Student: The target is the ribosomal silencing factor RsfS from Verrucomicrobiae: MVANDAMELARMCARAADDAKAENVRVYDLRGMSSLTDFMVVCTGLSVPHLRAVIRELEEAVREKAGALPTYVEDTPVALWSVVDYIDVMVHIMGQETREFYGMDTLWKDAPVVEY

The starting design is a 69-residue minibinder: EEEEEEEEEEKEERKKKVEAMGKELAEILERWEKIGKEKGIDEEEFFTVFVKPFAIPVLRRIEALEAAQ

A model of the two together, with the target as the first chain:
Amino acid sequence: MVANDAMELARMCARAADDAKAENVRVYDLRGMSSLTDFMVVCTGLSVPHLRAVIRELEEAVREKAGALPTYVEDTPVALWSVVDYIDVMVHIMGQETREFYGMDTLWKDAPVVEY
Amino acid sequence: EEEEEEEEEEKEERKKKVEAMGKELAEILERWEKIGKEKGIDEEEFFTVFVKPFAIPVLRRIEALEAAQ
Repeated sequence: MVANDAMELARMCARAADDAKAENVRVYDLRGMSSLTDFMVVCTGLSVPHLRAVIRELEEAVREKAGALPTYVEDTPVALWSVVDYIDVMVHIMGQETREFYGMDTLWKDAPVVEY
Repeated sequence: EEEEEEEEEEKEERKKKVEAMGKELAEILERWEKIGKEKGIDEEEFFTVFVKPFAIPVLRRIEALEAAQ
């Protein structure tokens, strides 16, 4: 993985989340649209243990396949919202109500969706 | 002086990135604060539900960019 392969990293994260049975996995290409990150992966977890399983699957798969570790992991179980930050890719694992209520997908409605 | 100019350009670019990240974060949190008020979420709940999961990774990145100066 070279510095310009953030799209592939985002796809790895999305596949890992899908393998861990996260629902509605989406990859948004934010390049040129947001200063926060290059790609954002958004997916839905069903419970606190499920969110933690998704995080574990992400960390294991990305480390194994890309040799990358997240720079930060925020696990906020009271919110059913966790973030795994790889700098160029941010992964958001959210309960369905949290995701829908705050319009996480609407926030980036103009961003291209990346197929994984 | 040429070396000093290159260092100043890099410092300015990092400063612009930090400012852009801060502005975008504030805009997103303001939008979510409005949503939270419509649902009746108080300030403490707003922080623990919305600010902490989203803002903290961004703030850590901003701090790292500022420390690189």

Where do they meet?

Tutor: The binder's first helix runs past the target's Ser34–Leu36 loop toward Phe101, Tyr102 and Leu107. Its second helix lies across strands bearing the target's Tyr72, Glu74, Trp81, Val83, Asp85 and His92. All structures and outcomes here are model predictions, untested by experiment. Each design mutates the best binder so far, the parent, and is compared with it.

Student: Is Trp32Met a neutral change as far as binding goes?

Tutor: No, it's predicted to be beneficial, and becomes the parent. In the first helix, tryptophan touches the target's Trp81, Tyr102, Met104 and Leu107 and hydrogen-bonds to Tyr102's backbone. Methionine keeps only a Tyr102 contact, but binder Phe54 now reaches Met104. Perhaps the slimmer, flexible side chain lets its neighbours settle.

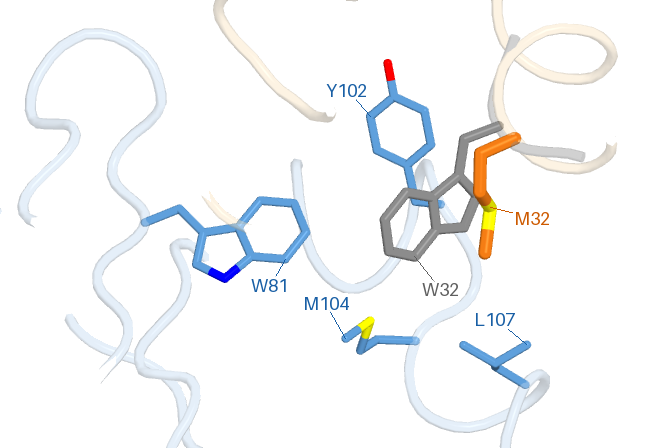
Trp32Met beside target Trp81, Tyr102, Met104 and Leu107, with the old side chain gray, the new orange and the target's residues blue. Here and below, any dashes link polar atoms that lie close in one sampled model; the description keeps to bonds found in a majority of the models.

Student: Any binding benefit from Glu24Asp, Ile35Ala, Val49Ala and Phe50Ser together?

Tutor: None. The set is a predicted liability. The shorter Asp24 keeps hydrogen bonding to target Ser35 but loses Ser34, and both alanines only graze the target. Ser50 hydrogen-bonds to target Tyr102 but gives up the aromatic contact with Trp81. Binder Lys52 also loses its salt bridge to target Glu74. No single mutation can be blamed.

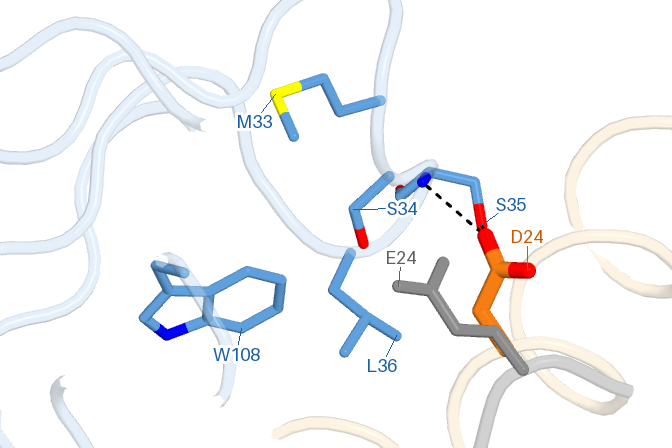
Glu24Asp beside target Ser34, Ser35 and Leu36.

Student: State whether Ile35Asp is favourable or unfavourable for binding.

Tutor: Unfavourable, in the model. Isoleucine brushes the target's Phe101 and Tyr102, while aspartate makes no lasting contact. A short, negative side chain may suit that aromatic edge poorly.

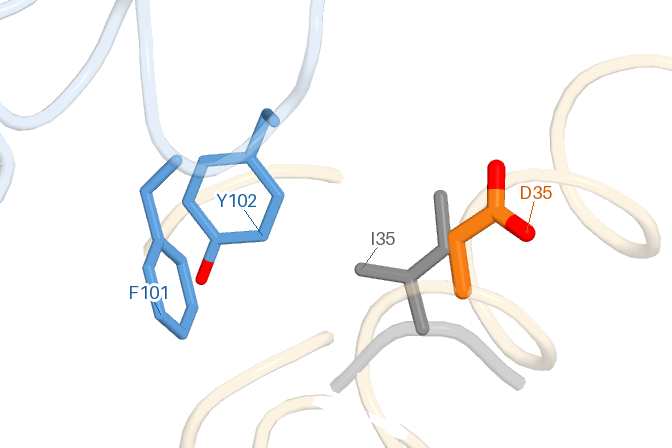
Ile35Asp near target Phe101 and Tyr102.

Student: Is Arg61Leu neutral?

Tutor: No, it's predicted to be detrimental. Near the second helix's end, arginine forms a salt bridge with target Asp85 and hydrogen-bonds to the backbones of Leu36 and Ile87. Leucine still touches Ile87 but cannot make those polar bonds, which probably explains the loss.

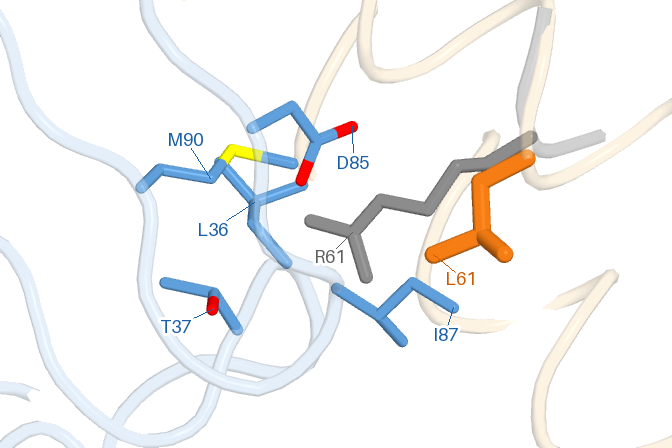
Arg61Leu beside target Leu36, Asp85 and Ile87.

Student: Any benefit from Phe54Trp?

Tutor: None; binding is expected to weaken. Phenylalanine sits among the target's Leu36, Trp81, His92 and Met104. Tryptophan keeps these and adds Met40, Leu107 and Trp108. The extra contacts don't explain the result, though the larger ring may crowd the pocket.

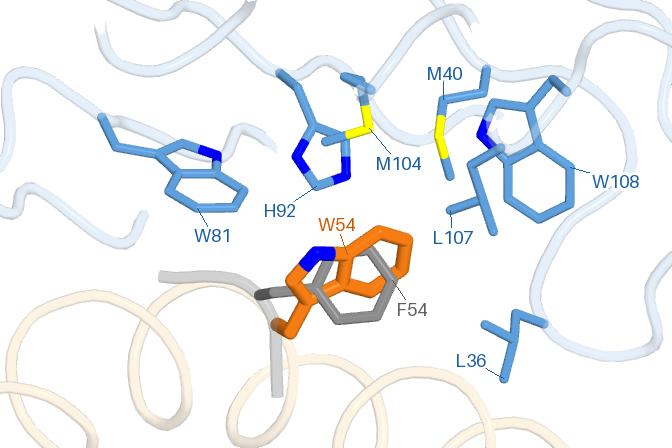
Phe54Trp among target Leu36, Met40, Trp81, His92, Met104, Leu107 and Trp108.

Student: Are Ala20Ile, Glu24Trp, Ile35Leu and Phe50Ser together favourable or unfavourable?

Tutor: Strongly unfavourable, by prediction. The binder can no longer be placed reliably, so its new contacts are unknown. In the parent, Ala20's backbone and Glu24 hydrogen-bond to the target's loop at Ser35, and Phe50 rests against target Trp81 and Tyr102. Disturbing both areas may be too much.

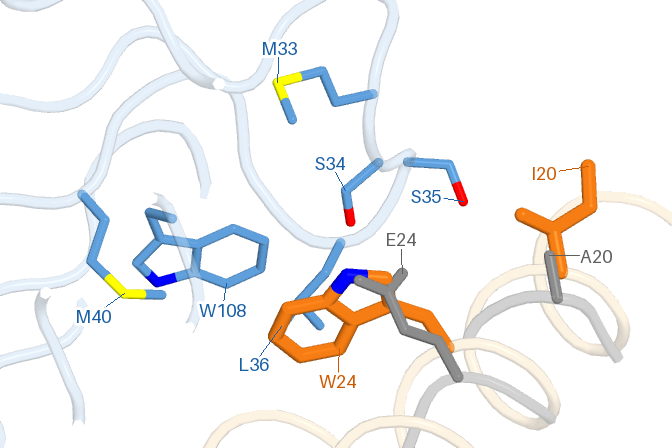
Glu24Trp and Ala20Ile near target Ser34, Ser35 and Leu36.

Student: Is the combination of Met32Leu, Lys34Ala and Lys39Ala neutral?

Tutor: No, it's computed to be detrimental. Leu32 still meets target Tyr102, Ala39 still meets Phe101, and position 34 stays clear of the target. Binder Phe54 does lose target Met104. That could matter, as could removing positive charges near an acidic protein, but these effects can't be separated.

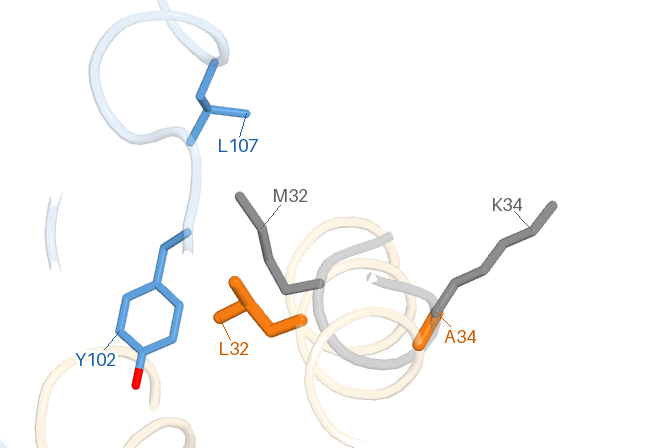
Met32Leu and Lys34Ala, with target Tyr102 and Leu107.

Student: Any binding benefit from Val49Ser?

Tutor: Yes, a predicted benefit, making this the new parent. In the second helix, valine lies against the target's Ala79 and Tyr102. Serine trades that for a hydrogen bond to Tyr102, suggesting that a small polar group suits this spot. Binder Lys39 also bonds to target Phe101's backbone, and Lys52 reaches target Thr76.

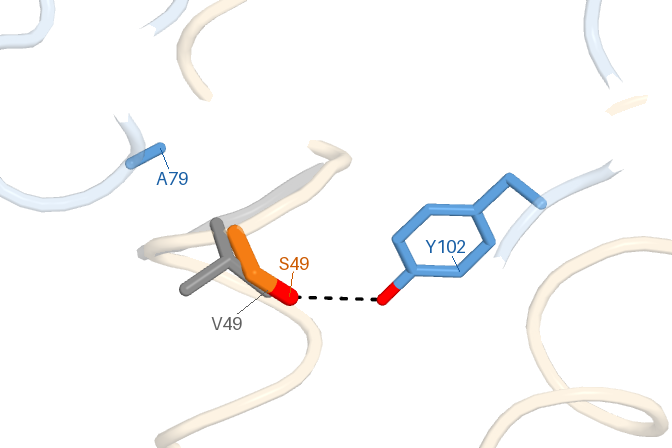
Val49Ser beside target Ala79 and Tyr102.

Student: State whether Pro53Phe is favourable or unfavourable.

Tutor: Very unfavourable, in the prediction. Proline nestles against the target's Thr76 and Trp81. Phenylalanine touches Glu74, Trp81 and Val83, while binder Phe50 loses both Trp81 and Tyr102. The bulky ring seems to shift the helix out of its seat.

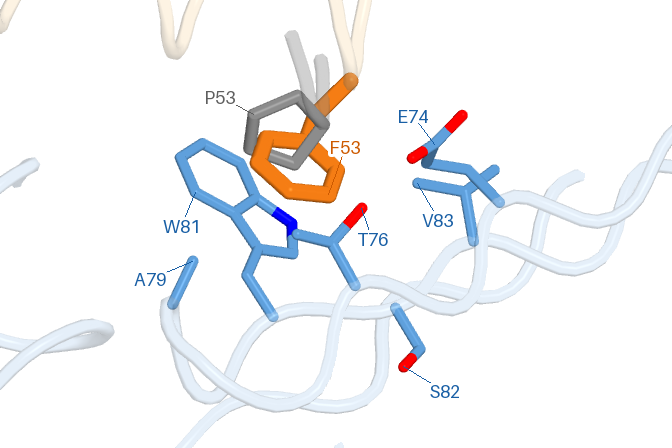
Pro53Phe near target Glu74, Thr76, Trp81 and Val83.

Student: Are Met21Ser, Pro57Tyr and Arg60Val neutral as a group?

Tutor: No, they're predicted to be highly detrimental, leaving no dependable binding position. In the parent, Met21 lies against target Ser35, Pro57 against Tyr72, Glu74 and Val83, and Arg60 against Tyr72. Tyrosine may not fit where compact proline does, but it isn't tried alone.

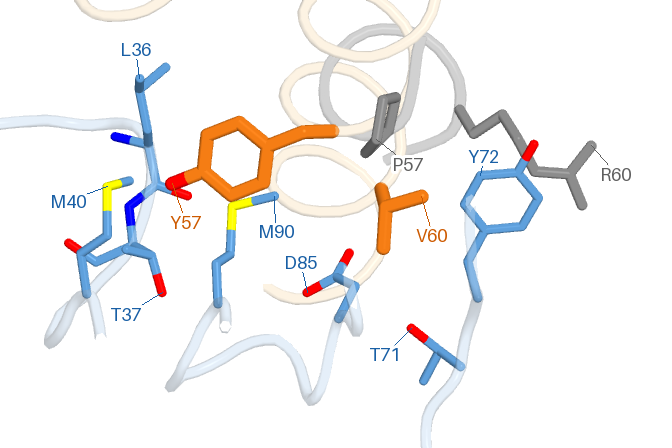
Pro57Tyr and Arg60Val, overlaid on the parent's pose, near target Tyr72, Asp85 and Met90.

Student: Any benefit from Glu4Lys, Thr48Leu, Val58Ile and Glu63Lys?

Tutor: Yes, a modelled benefit, and all four carry forward. Ile58 keeps valine's contact with target Leu36 and extends to Met90. Position 48 only skims the target's Thr76, Val78 and Ala79 either way. Neither lysine makes steady contact, though both make the binder less negative. Fuller hydrophobic packing or charge could be responsible.

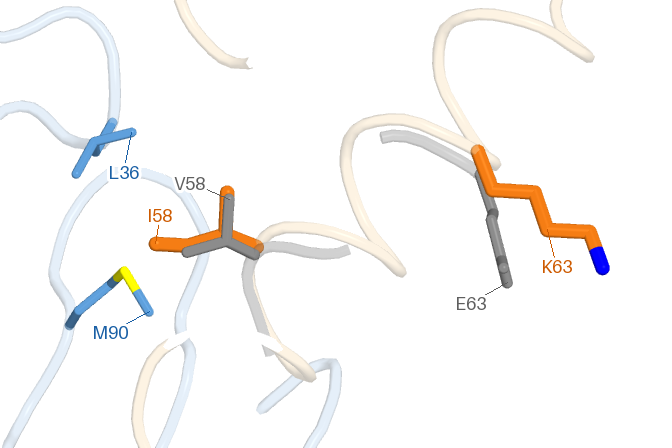
Val58Ile and Glu63Lys, with target Leu36 and Met90.

Student: Are Ala20His, Ile35Phe, Phe46Ile and Pro57Met favourable or unfavourable together?

Tutor: Severely unfavourable, the model suggests, and the complex becomes too uncertain to read. The parent has Ala20 at target Ser35, Ile35 near Phe101, Phe46 against Tyr102, and Pro57 against Tyr72 and Val83. Added bulk at 20, 35 or 57 might obstruct docking, but the cause is unresolved.

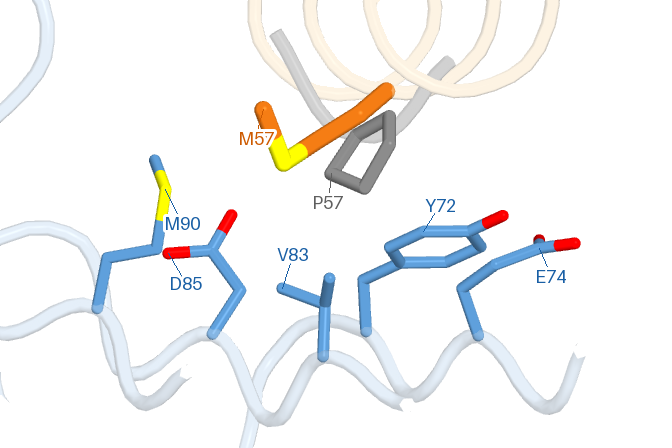
Pro57Met near target Tyr72, Val83 and Met90.

Student: Is Gly36Ala neutral?

Tutor: Yes, it's predicted to be about neutral, so the parent stays. This first-helix glycine just brushes target Phe101, and alanine brushes Tyr102 too. Binder Lys39 loses its hydrogen bond to Phe101's backbone, but a methyl group appears tolerable.

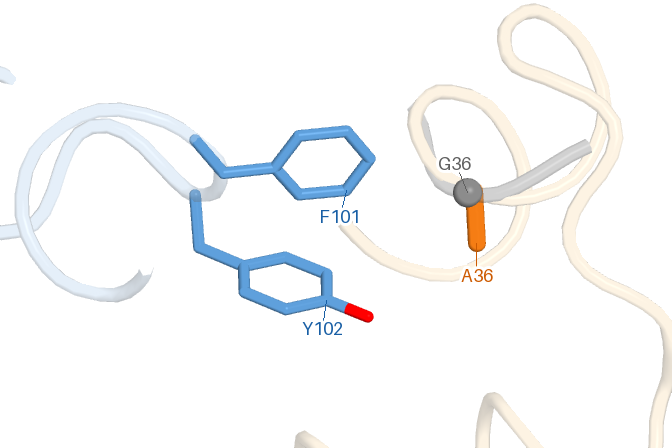
Gly36Ala beside target Phe101 and Tyr102.

Student: Any benefit from Glu8Pro, Ile35Lys and Ile41Met?

Tutor: Yes, a computed benefit, and this becomes the parent. Unlike isoleucine, Lys35 lies firmly along target Phe101 and hydrogen-bonds to its backbone. Lysine's long stem and amino tip suit that double role, though binder Lys39 loses its own bond there and Phe46 leaves target Tyr102. Met41, in the connecting loop, keeps its Phe101 contact, and position 8 remains off the interface. The credit belongs to the set.

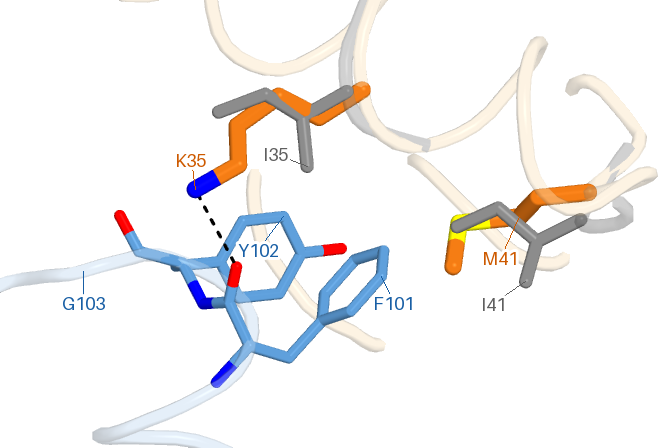
Ile35Lys and Ile41Met near target Phe101, Tyr102 and Gly103.

Student: State whether Glu12Ala, Gly36Ala and Ile56Gly together are favourable or unfavourable.

Tutor: Neither; they look neutral in the model and aren't kept. Position 12 is away from the target, and Ala36 again skims Phe101 and Tyr102. Gly56 loses isoleucine's contact with target Tyr72, while binder Phe46 regains Tyr102 and Pro57 reaches Met90. The lost contact may be minor or compensated.

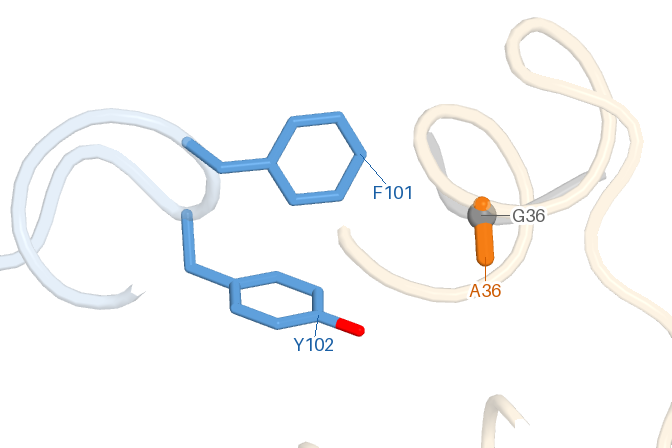
Gly36Ala next to target Phe101 and Tyr102.

Student: Is Phe50Leu a neutral change?

Tutor: No, predicted binding falls sharply. Leucine touches the same target residues, Trp81 and Tyr102, but binder Phe54 loses target Leu36. A flat ring probably fits between these aromatics better than a branched chain, and may help position the helix.

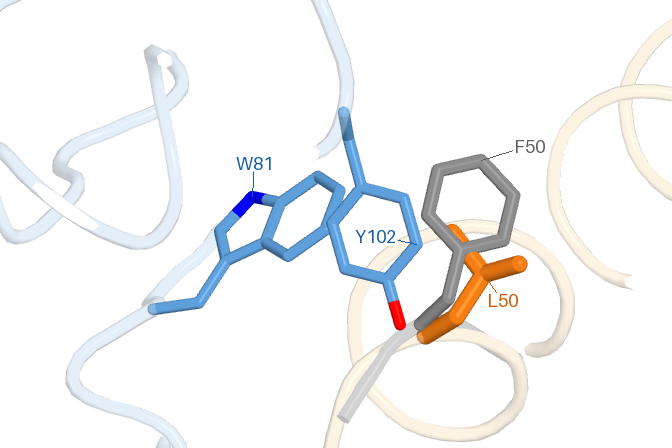
Phe50Leu beside target Trp81 and Tyr102.

Student: Any benefit from Glu7Thr?

Tutor: No benefit and no harm are predicted, so the parent stands. Near the binder's N-terminus, neither side chain engages the target.

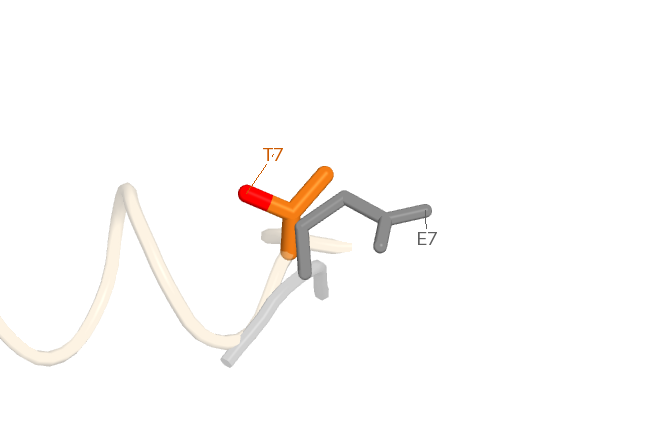
Glu7Thr, with no target residue close enough to draw.

Student: Is Gly36Phe favourable or unfavourable?

Tutor: Markedly unfavourable, by prediction. Where glycine scarcely meets the target, phenylalanine presses against Phe101 and Tyr102. Since alanine is tolerated, the likely problem is too little room for a ring.

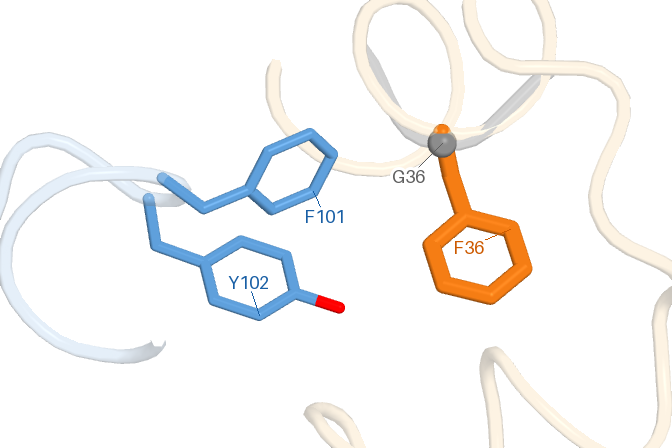
Gly36Phe against target Phe101 and Tyr102.

Student: Is Pro53Gly neutral?

Tutor: No, it's expected to be very detrimental. Proline's fit against target Thr76 and Trp81 gives way to faint contacts. Binder Ser49 loses its bond to target Tyr102, Phe54 loses His92, and Pro57 loses Val83. With phenylalanine also faring badly, the position seems to need proline's compact, rigid shape.

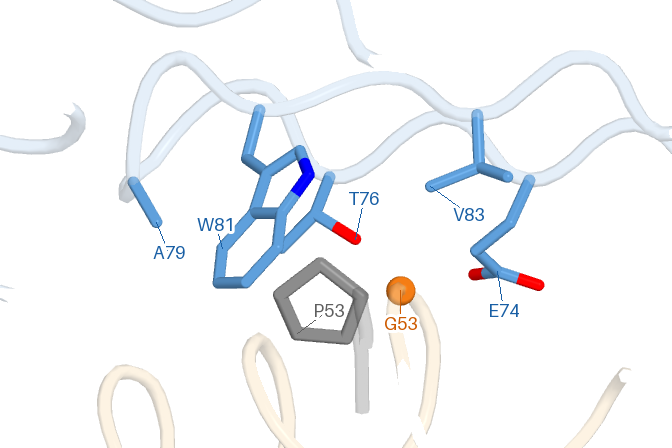
Pro53Gly near target Thr76, Trp81 and Val83.

Student: Which design is best overall?

Tutor: The one combining Glu4Lys, Glu8Pro, Trp32Met, Ile35Lys, Ile41Met, Thr48Leu, Val49Ser, Val58Ile and Glu63Lys: EEEKEEEPEEKEERKKKVEAMGKELAEILERMEKKGKEKGMDEEEFFLSFVKPFAIPILRRIKALEAAQ

It is predicted to bind far better than the starting design, with a confidently modelled interface.

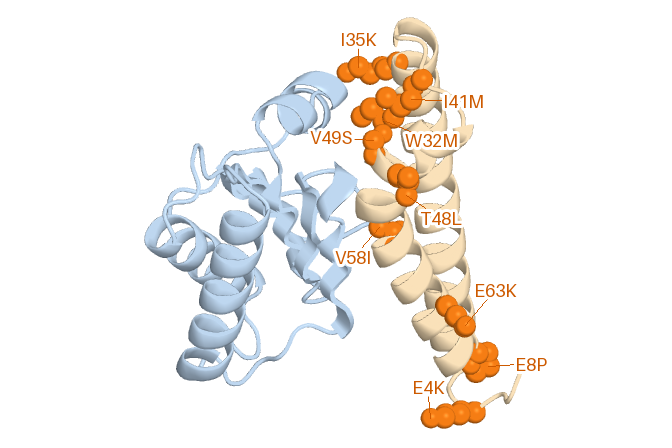
The final complex, with the target pale blue, the binder pale orange and side chains that differ from the start as orange spheres.

Student: So what does this target want from a binder?

Tutor: The predictions favour a closely fitted hydrophobic core around target Trp81: phenylalanine at binder positions 50 and 54, proline at 53, and flexible methionine at 32. Around it, they favour Ser49 hydrogen bonding to target Tyr102 and Arg61 pairing with target Asp85.

Evidence from combined mutations is less certain, but supports keeping Glu24 at the target's Ser34–Ser35 loop and Pro57 by its Tyr72 and Val83. It also supports Ile58 by target Leu36 and Met90, and Lys35 by target Phe101.

Keep binder position 36 small. Avoid aspartate at 35, leucine at 50 or 61, glycine at 53, and larger rings at 32, 36, 53 or 54. In these models, touching more of the target does not by itself make a better binder.